# Reading a nanobody interface on a Veillonella PH domain protein

The surface this binder covers is mostly β-strand, with a few loop residues and a mix of hydrophobic, polar and charged side chains. It belongs to a bacterial pleckstrin homology (PH) domain-containing protein from Veillonella, possibly represented here by a single domain. Every structure and binding outcome below is computed, not measured.

Target sequence: MLNYVESGTKKELYSHVLFDEAICFEFNAPRDVLVVTDKKIIAIDVQGLTGKKKEVLVIPFSKITAFSTETAGTFDFDLEVKIWASGIGLVEFTFLKGVKNFTELTKHLAKHIV

Starting nanobody: QVQLVESGGGLVQAGGSLRLSCAASGIESRAYRAAWYRQDPGKQRALVARIFVIGSTEYDDSVKGRFTISRDNAKNTVHLQMNSLKPEDTAVYYCNAKPFFQASEYWGQGTQVTVSS

Predicted starting complex, target first:
Amino acid sequence: MLNYVESGTKKELYSHVLFDEAICFEFNAPRDVLVVTDKKIIAIDVQGLTGKKKEVLVIPFSKITAFSTETAGTFDFDLEVKIWASGIGLVEFTFLKGVKNFTELTKHLAKHIV
Amino acid sequence: QVQLVESGGGLVQAGGSLRLSCAASGIESRAYRAAWYRQDPGKQRALVARIFVIGSTEYDDSVKGRFTISRDNAKNTVHLQMNSLKPEDTAVYYCNAKPFFQASEYWGQGTQVTVSS
Repeated sequence: MLNYVESGTKKELYSHVLFDEAICFEFNAPRDVLVVTDKKIIAIDVQGLTGKKKEVLVIPFSKITAFSTETAGTFDFDLEVKIWASGIGLVEFTFLKGVKNFTELTKHLAKHIV
Repeated sequence: QVQLVESGGGLVQAGGSLRLSCAASGIESRAYRAAWYRQDPGKQRALVARIFVIGSTEYDDSVKGRFTISRDNAKNTVHLQMNSLKPEDTAVYYCNAKPFFQASEYWGQGTQVTVSS
């Protein structure tokens, strides 16, 4: 479950894919980092027990064909964002219920995915 | 719904080859990590080979150089090419898929591989 953190909190994991852009949001889970800039989404999946292998998925806003947000059913505590991107299909992000800046994230995506 | 269907298992003599296939359906994303696991009677499933979203691979030491995991994105299938088979490779083999950033993991039904001496 992703939770809001201060932008740049785990920047060492994504600094190599930042170029001339602002870090707008960062969310973390134990093995996952989600960063949203003014140009793209950066999703990081930390692999293995030692954390030596990291998989970084970069999704430029220009390659997103649709996104959706939905609250899970009545008894669920999670929020979900779905992203459909050219060439890779669906990518889903699950957030803690009541996560800080979820509405602001949604507005940011709506502004930039044109 | 997500389904993983394994095929290609069977009986083979030592030194022979088999190609396991895993057909994935209901996974809308091409961004998933895939793996083959094996299970011996009374033991937990053990990793044999994994292929990451970016296409890099890792293998259990016992199969390095003999087994190759691969993916055909057009057919949404994952394969395990098993060469130079040994009797100790005998096990039930399971296909596994984990979509990027999702908590859910998916498993196939398993396919028996039996290597006779």

Numbering runs sequentially along each chain, with no antibody scheme. At the start, the binder's CDR1 loop lies against target Ile88 and Leu90, CDR2 meets target Glu55, and CDR3 rests on a patch around target Ala43, Ile44 and Phe93. Each design changes the current lead, initially this nanobody, and is compared with it.

## F52P and F101M

Is the variant with F52P and F101M a stronger binder?

Result: Yes, it is predicted to be stronger, and it becomes the current lead.

In CDR2, Phe52 lies against target Gln47 and Glu55, whereas proline only grazes Glu55. In CDR3, Met101 keeps much of phenylalanine's pocket, including target Ile44 and Phe93, gives up Val33 and Leu34, and adds a backbone hydrogen bond to Asp45. Flexible methionine may seat the loop better, but neither change can be credited alone.

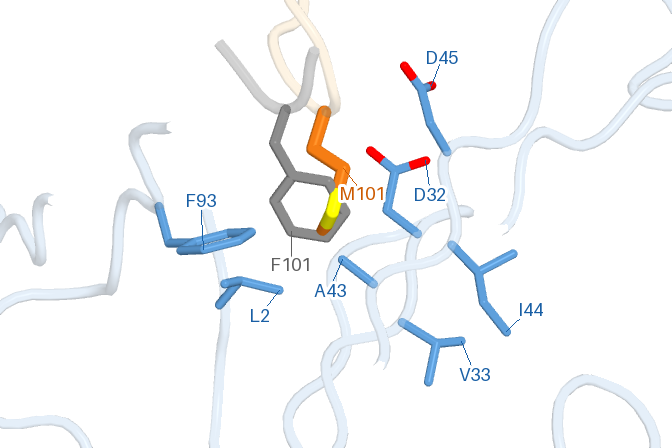
F101M among target Asp32, Ile44, Asp45 and Phe93, with the old side chain gray, the new one orange and target residues blue. These views use one predicted model apiece and draw its polar contacts as dashes; the text counts only contacts that most of the models share.

## E28M and F100R

With E28M and F100R, does the binder hold on more tightly?

Result: Seemingly not; its predicted grip loosens greatly.

No reliable pose emerges. In the lead, Glu28 in CDR1 forms a salt bridge with target Lys82, and Phe100 in CDR3 rests on target Ala43, Asp45, Glu55 and Leu57. Losing the charge pair or the aromatic packing could be responsible.

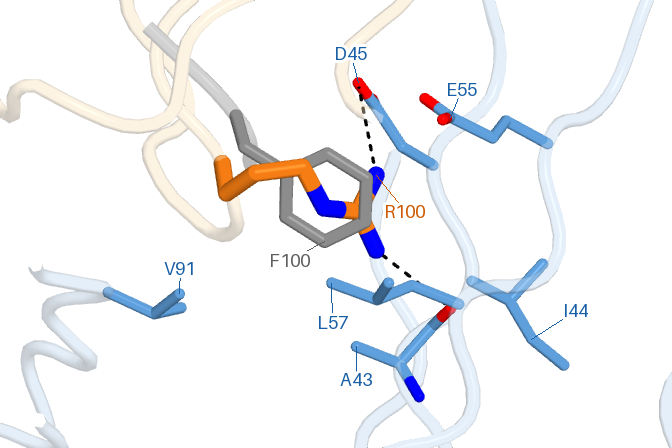
F100R beside target Ala43, Asp45, Glu55 and Leu57.

## R33Q and P99G

Do R33Q and P99G make this a weaker binder?

Result: Yes, much weaker in the prediction.

The lead's Arg33, in CDR1, pairs with target Asp45 and lies against Gln47, while its Pro99 just brushes Asp45. Glutamine removes the charge and glycine may loosen CDR3, but the uncertain pose cannot show which matters.

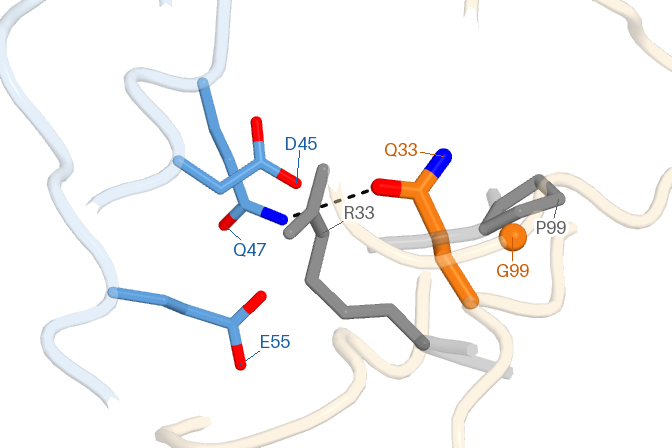
R33Q and P99G near target Asp45, Gln47 and Glu55.

## E28I and R33N

What is the call on E28I with R33N: keep, cut or indifferent?

Result: Cut; predicted binding worsens.

The pair removes the binder's charged partners for target Lys82 and Asp45. That is a plausible cost, although the model finds no dependable placement to confirm it.

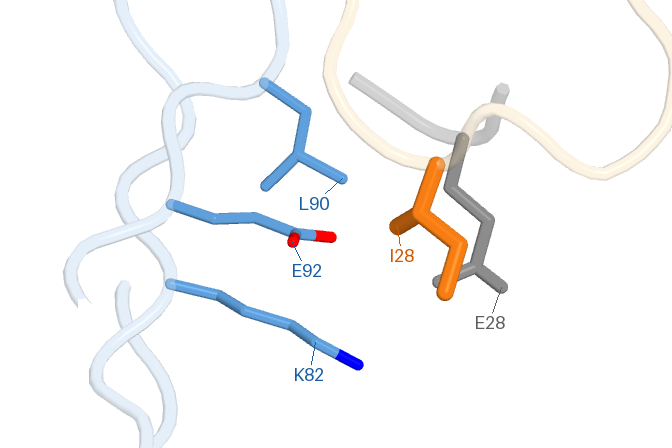
E28I near target Lys82, Leu90 and Glu92.

## P52R and M101F

What are P52R and M101F likely to do to binding?

Result: They are expected to diminish it.

A long, charged arginine replaces proline near target Glu55, and phenylalanine returns to the pocket by target Phe93. The pose is unresolved, and with both positions changed, this does not prove that methionine beats phenylalanine.

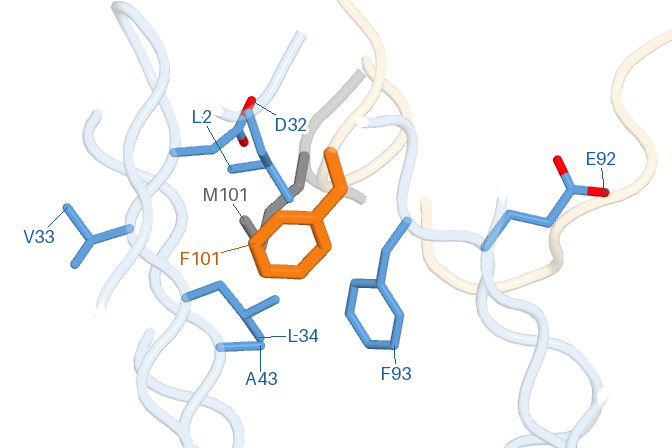
M101F among target Asp32, Val33, Leu34 and Phe93.

## G55D

Should we expect G55D to leave binding intact, or change it?

Result: Expect a change for the better. This design becomes the current lead.

The binder's Gly55, in CDR2, has no lasting contact. Asp55 lies against target Glu55 and makes a backbone hydrogen bond to it, while binder Ile54 trades contact with Ile88 for Glu55. Neighboring acids normally repel, so the benefit may come from a better-seated backbone.

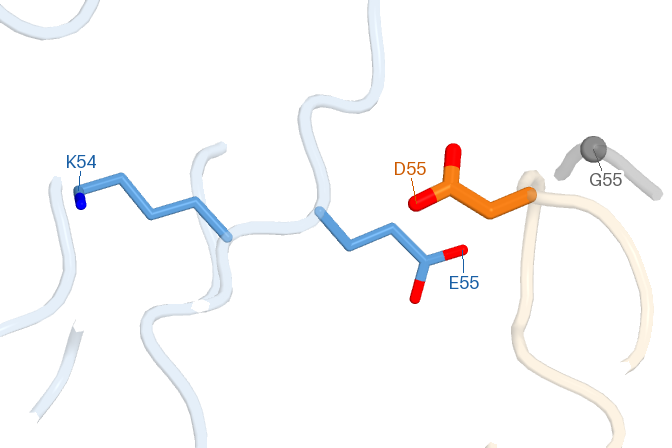
G55D beside target Lys54 and Glu55.

## S29G

Is the S29G variant a stronger binder?

Result: Yes, the model predicts so, making it the current lead.

Ser29 in CDR1 hydrogen-bonds to the backbone of target Leu90; glycine bonds there through its own backbone. Binder Arg30 swaps its Leu90 bond for a salt bridge with target Glu92, Lys98 pairs with target Asp45, and Glu58 reaches target Lys53. Binder Glu28 leaves both Lys82 and the like-charged Glu92. Glycine's flexibility may permit this resettling.

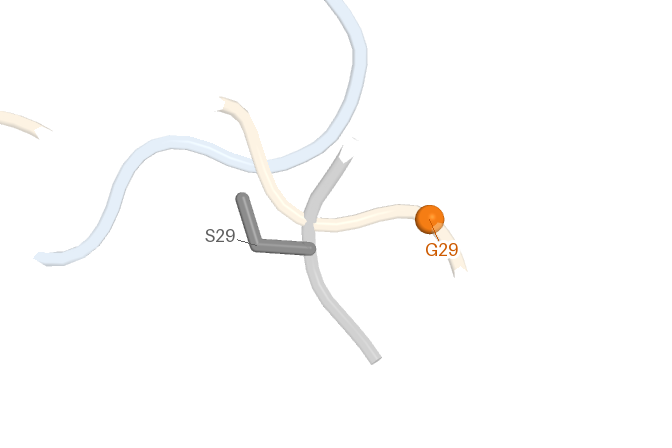
S29G, with the old binder laid onto the new pose and no target residue near enough to draw.

## M101N

Does the M101N variant hold the target more tightly?

Result: Seemingly not; its modelled grip loosens.

Asparagine keeps the backbone bond to target Asp45 and still touches Asp32 and Phe93, but loses methionine's packing with Leu34, Ala43, Ile44 and Asp45. A short, polar side chain probably underfills this largely hydrophobic pocket.

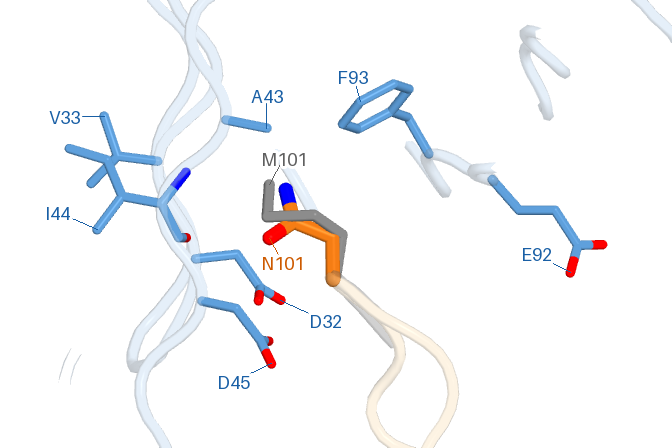
M101N among target Asp32, Ala43, Ile44, Asp45 and Phe93.

## A31D

Does A31D weaken the binder?

Result: Yes, the predicted loss is large.

Ala31 in CDR1 shares a backbone hydrogen bond with target Leu90. With aspartate, no trustworthy pose is found. A larger, charged group may be hard to accommodate so close to this hydrophobic strand.

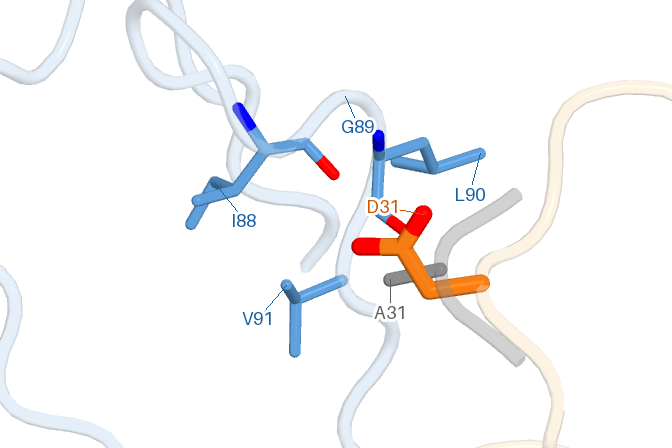
A31D beside target Ile88, Gly89, Leu90 and Val91.

## R50Y and V53N

Are R50Y and V53N changes to keep, cut or shrug at?

Result: Cut; computed binding worsens sharply.

In CDR2, Arg50 only skims target Gln47 and Gly48, while tyrosine packs and hydrogen-bonds with Gln47. However, Asn53 loses valine's backbone bond to target Glu55. Binder Asp55 loses its bond there too, and Ile54 leaves target Leu57. Disrupting the loop seems to outweigh the new contact.

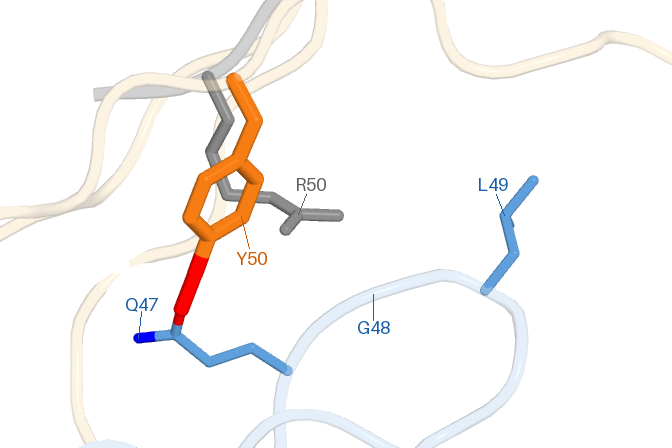
R50Y beside target Gln47, Gly48 and Leu49.

## V53Q

What is V53Q likely to do to binding?

Result: The prediction is that it diminishes binding greatly.

Gln53 merely brushes target Ile88, and both it and binder Asp55 lose their backbone bonds to target Glu55. This single change echoes V53N, suggesting that compact, β-branched valine holds the CDR2 backbone in place as these polar amides cannot.

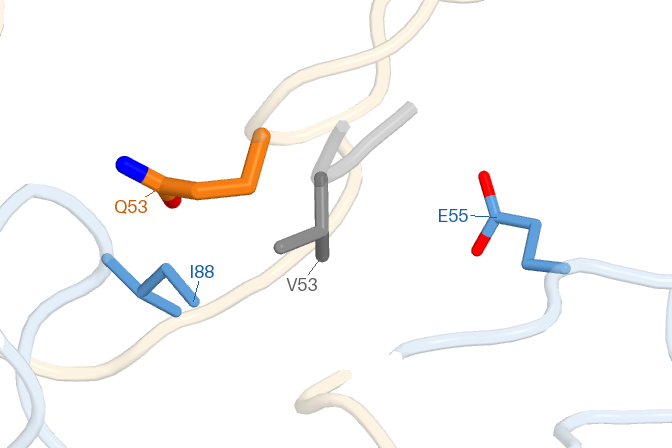
V53Q near target Glu55 and Ile88.

## R30V and M101Y

Should we expect binding to survive R30V and M101Y unchanged?

Result: No, expect a large change for the worse.

Valine cannot form Arg30's salt bridge with target Glu92, and tyrosine brings a rigid ring and a hydroxyl to the pocket by target Phe93. Either could hurt, and the pose is too uncertain to separate them.

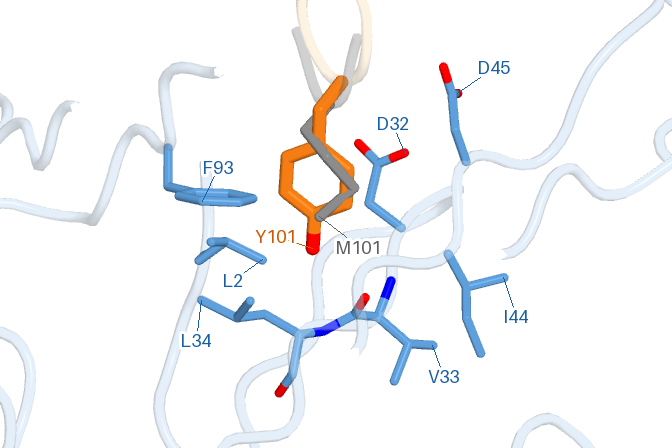
M101Y among target Asp32, Leu34, Ile44 and Phe93.

## R33N

Is the variant with R33N alone a stronger binder?

Result: No, it is predicted to bind about as well, and the lead stays.

By now the binder's Arg33 hydrogen-bonds to the backbone of target Val46, while Lys98 pairs with target Asp45. Asn33 lies against target Gln47 instead. Arginine seems dispensable here, though that need not hold for the earlier lead, where it supplied the Asp45 salt bridge.

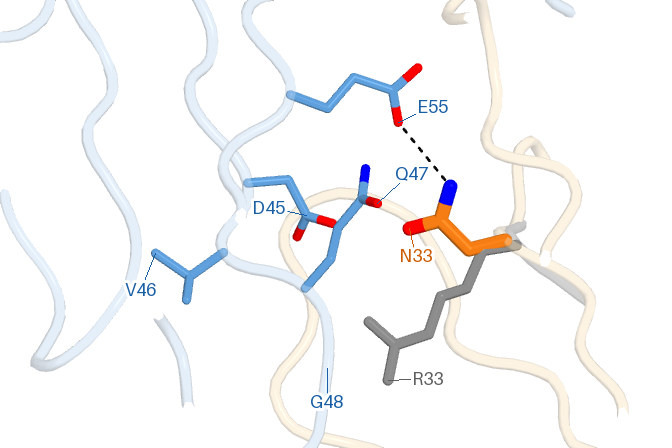
R33N near target Asp45, Val46 and Gln47.

## I54Y and K98N

Do I54Y and K98N tighten the binder's hold?

Result: Seemingly not; the predicted hold is far looser.

Tyr54 keeps isoleucine's contacts with target Glu55 and Leu57 and adds Ile88, although binder Asp55 stops packing against Glu55. In CDR3, Asn98 loses lysine's salt bridge to target Asp45 and finds no stable replacement. That loss is the likelier cause, but the pair leaves it unproven.

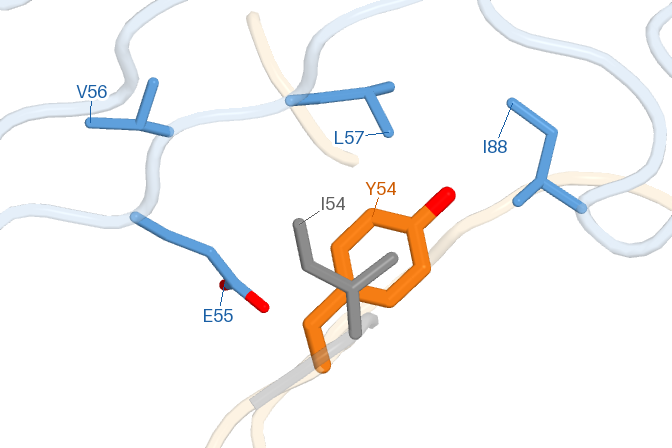
I54Y beside target Glu55, Leu57 and Ile88.

## R33Y and R50S

Do R33Y and R50S make this a weaker binder?

Result: No, a stronger one by prediction, and it becomes the current lead.

Tyr33 exchanges the bond to target Val46 for packing against Gln47, and Ser50 drops arginine's faint contacts with target Gln47 and Gly48. The binder's framework now engages target Leu49: Tyr37 hydrogen-bonds to its backbone and Trp107 rests against it. Binder Asp55 also pairs with target Lys53. Removing the long arginines may let this loop approach, though neither change is tested alone.

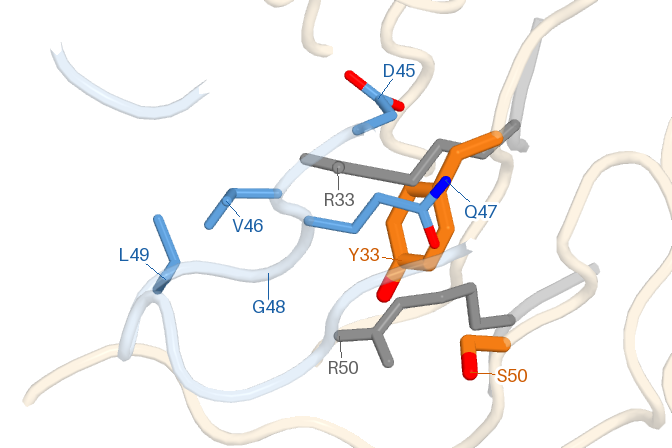
R33Y and R50S near target Val46, Gln47, Gly48 and Leu49.

## K98R

What is the call on K98R: keep, cut or indifferent?

Result: Cut; predicted binding falls steeply.

Arginine keeps the charge but loses lysine's salt bridge with target Asp45, sitting instead near the target's positive Arg31. Binder Asp55 also loses its pairing with target Lys53. Reach and shape appear to matter as well as charge.

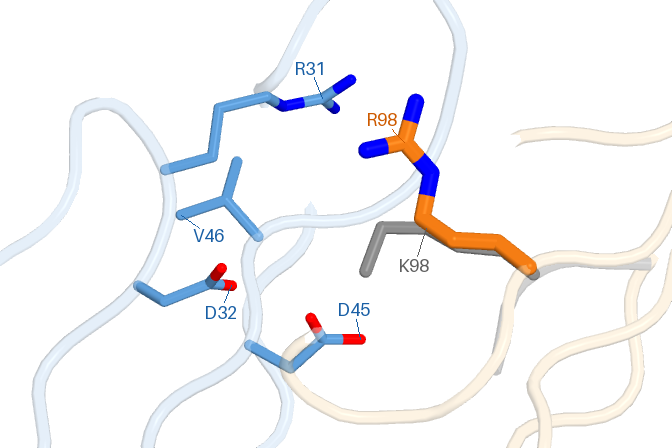
K98R near target Arg31, Asp32 and Asp45.

## What this target wants from a binder

The best design carries S29G, R33Y, R50S, F52P, G55D and F101M. Its interface is modelled with confidence, and it is predicted to bind far better than the starting nanobody.

Final sequence: QVQLVESGGGLVQAGGSLRLSCAASGIEGRAYYAAWYRQDPGKQRALVASIPVIDSTEYDDSVKGRFTISRDNAKNTVHLQMNSLKPEDTAVYYCNAKPFMQASEYWGQGTQVTVSS

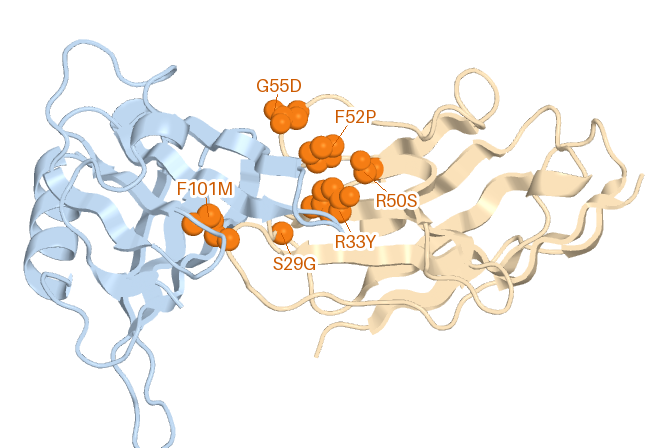
The whole final complex, with the target pale blue, the binder pale orange and the side chains that differ from the start as orange spheres.

The predictions favor close backbone contact. In CDR1, that means small residues, Gly29 and Ala31, against target Leu90, with Arg30 reaching target Glu92. In CDR2, Val53, Ile54 and Asp55 bond through their backbones to target Glu55, while Asp55 and Glu58 pair with target Lys53.

In CDR3, they favor lysine at 98 for target Asp45 and a hydrophobic side chain at 101, methionine in the best design, for the pocket around target Leu34, Ile44 and Phe93. Binder Phe100 covers target Ala43 and Leu57, though it is never changed alone. Tyr33 with a small Ser50 is favored as a pair, accompanied by framework contact with target Leu49.

The clearest changes to avoid, by these predictions, are aspartate at 31, a polar amide at 53, asparagine at 101 and even the seemingly conservative arginine at 98.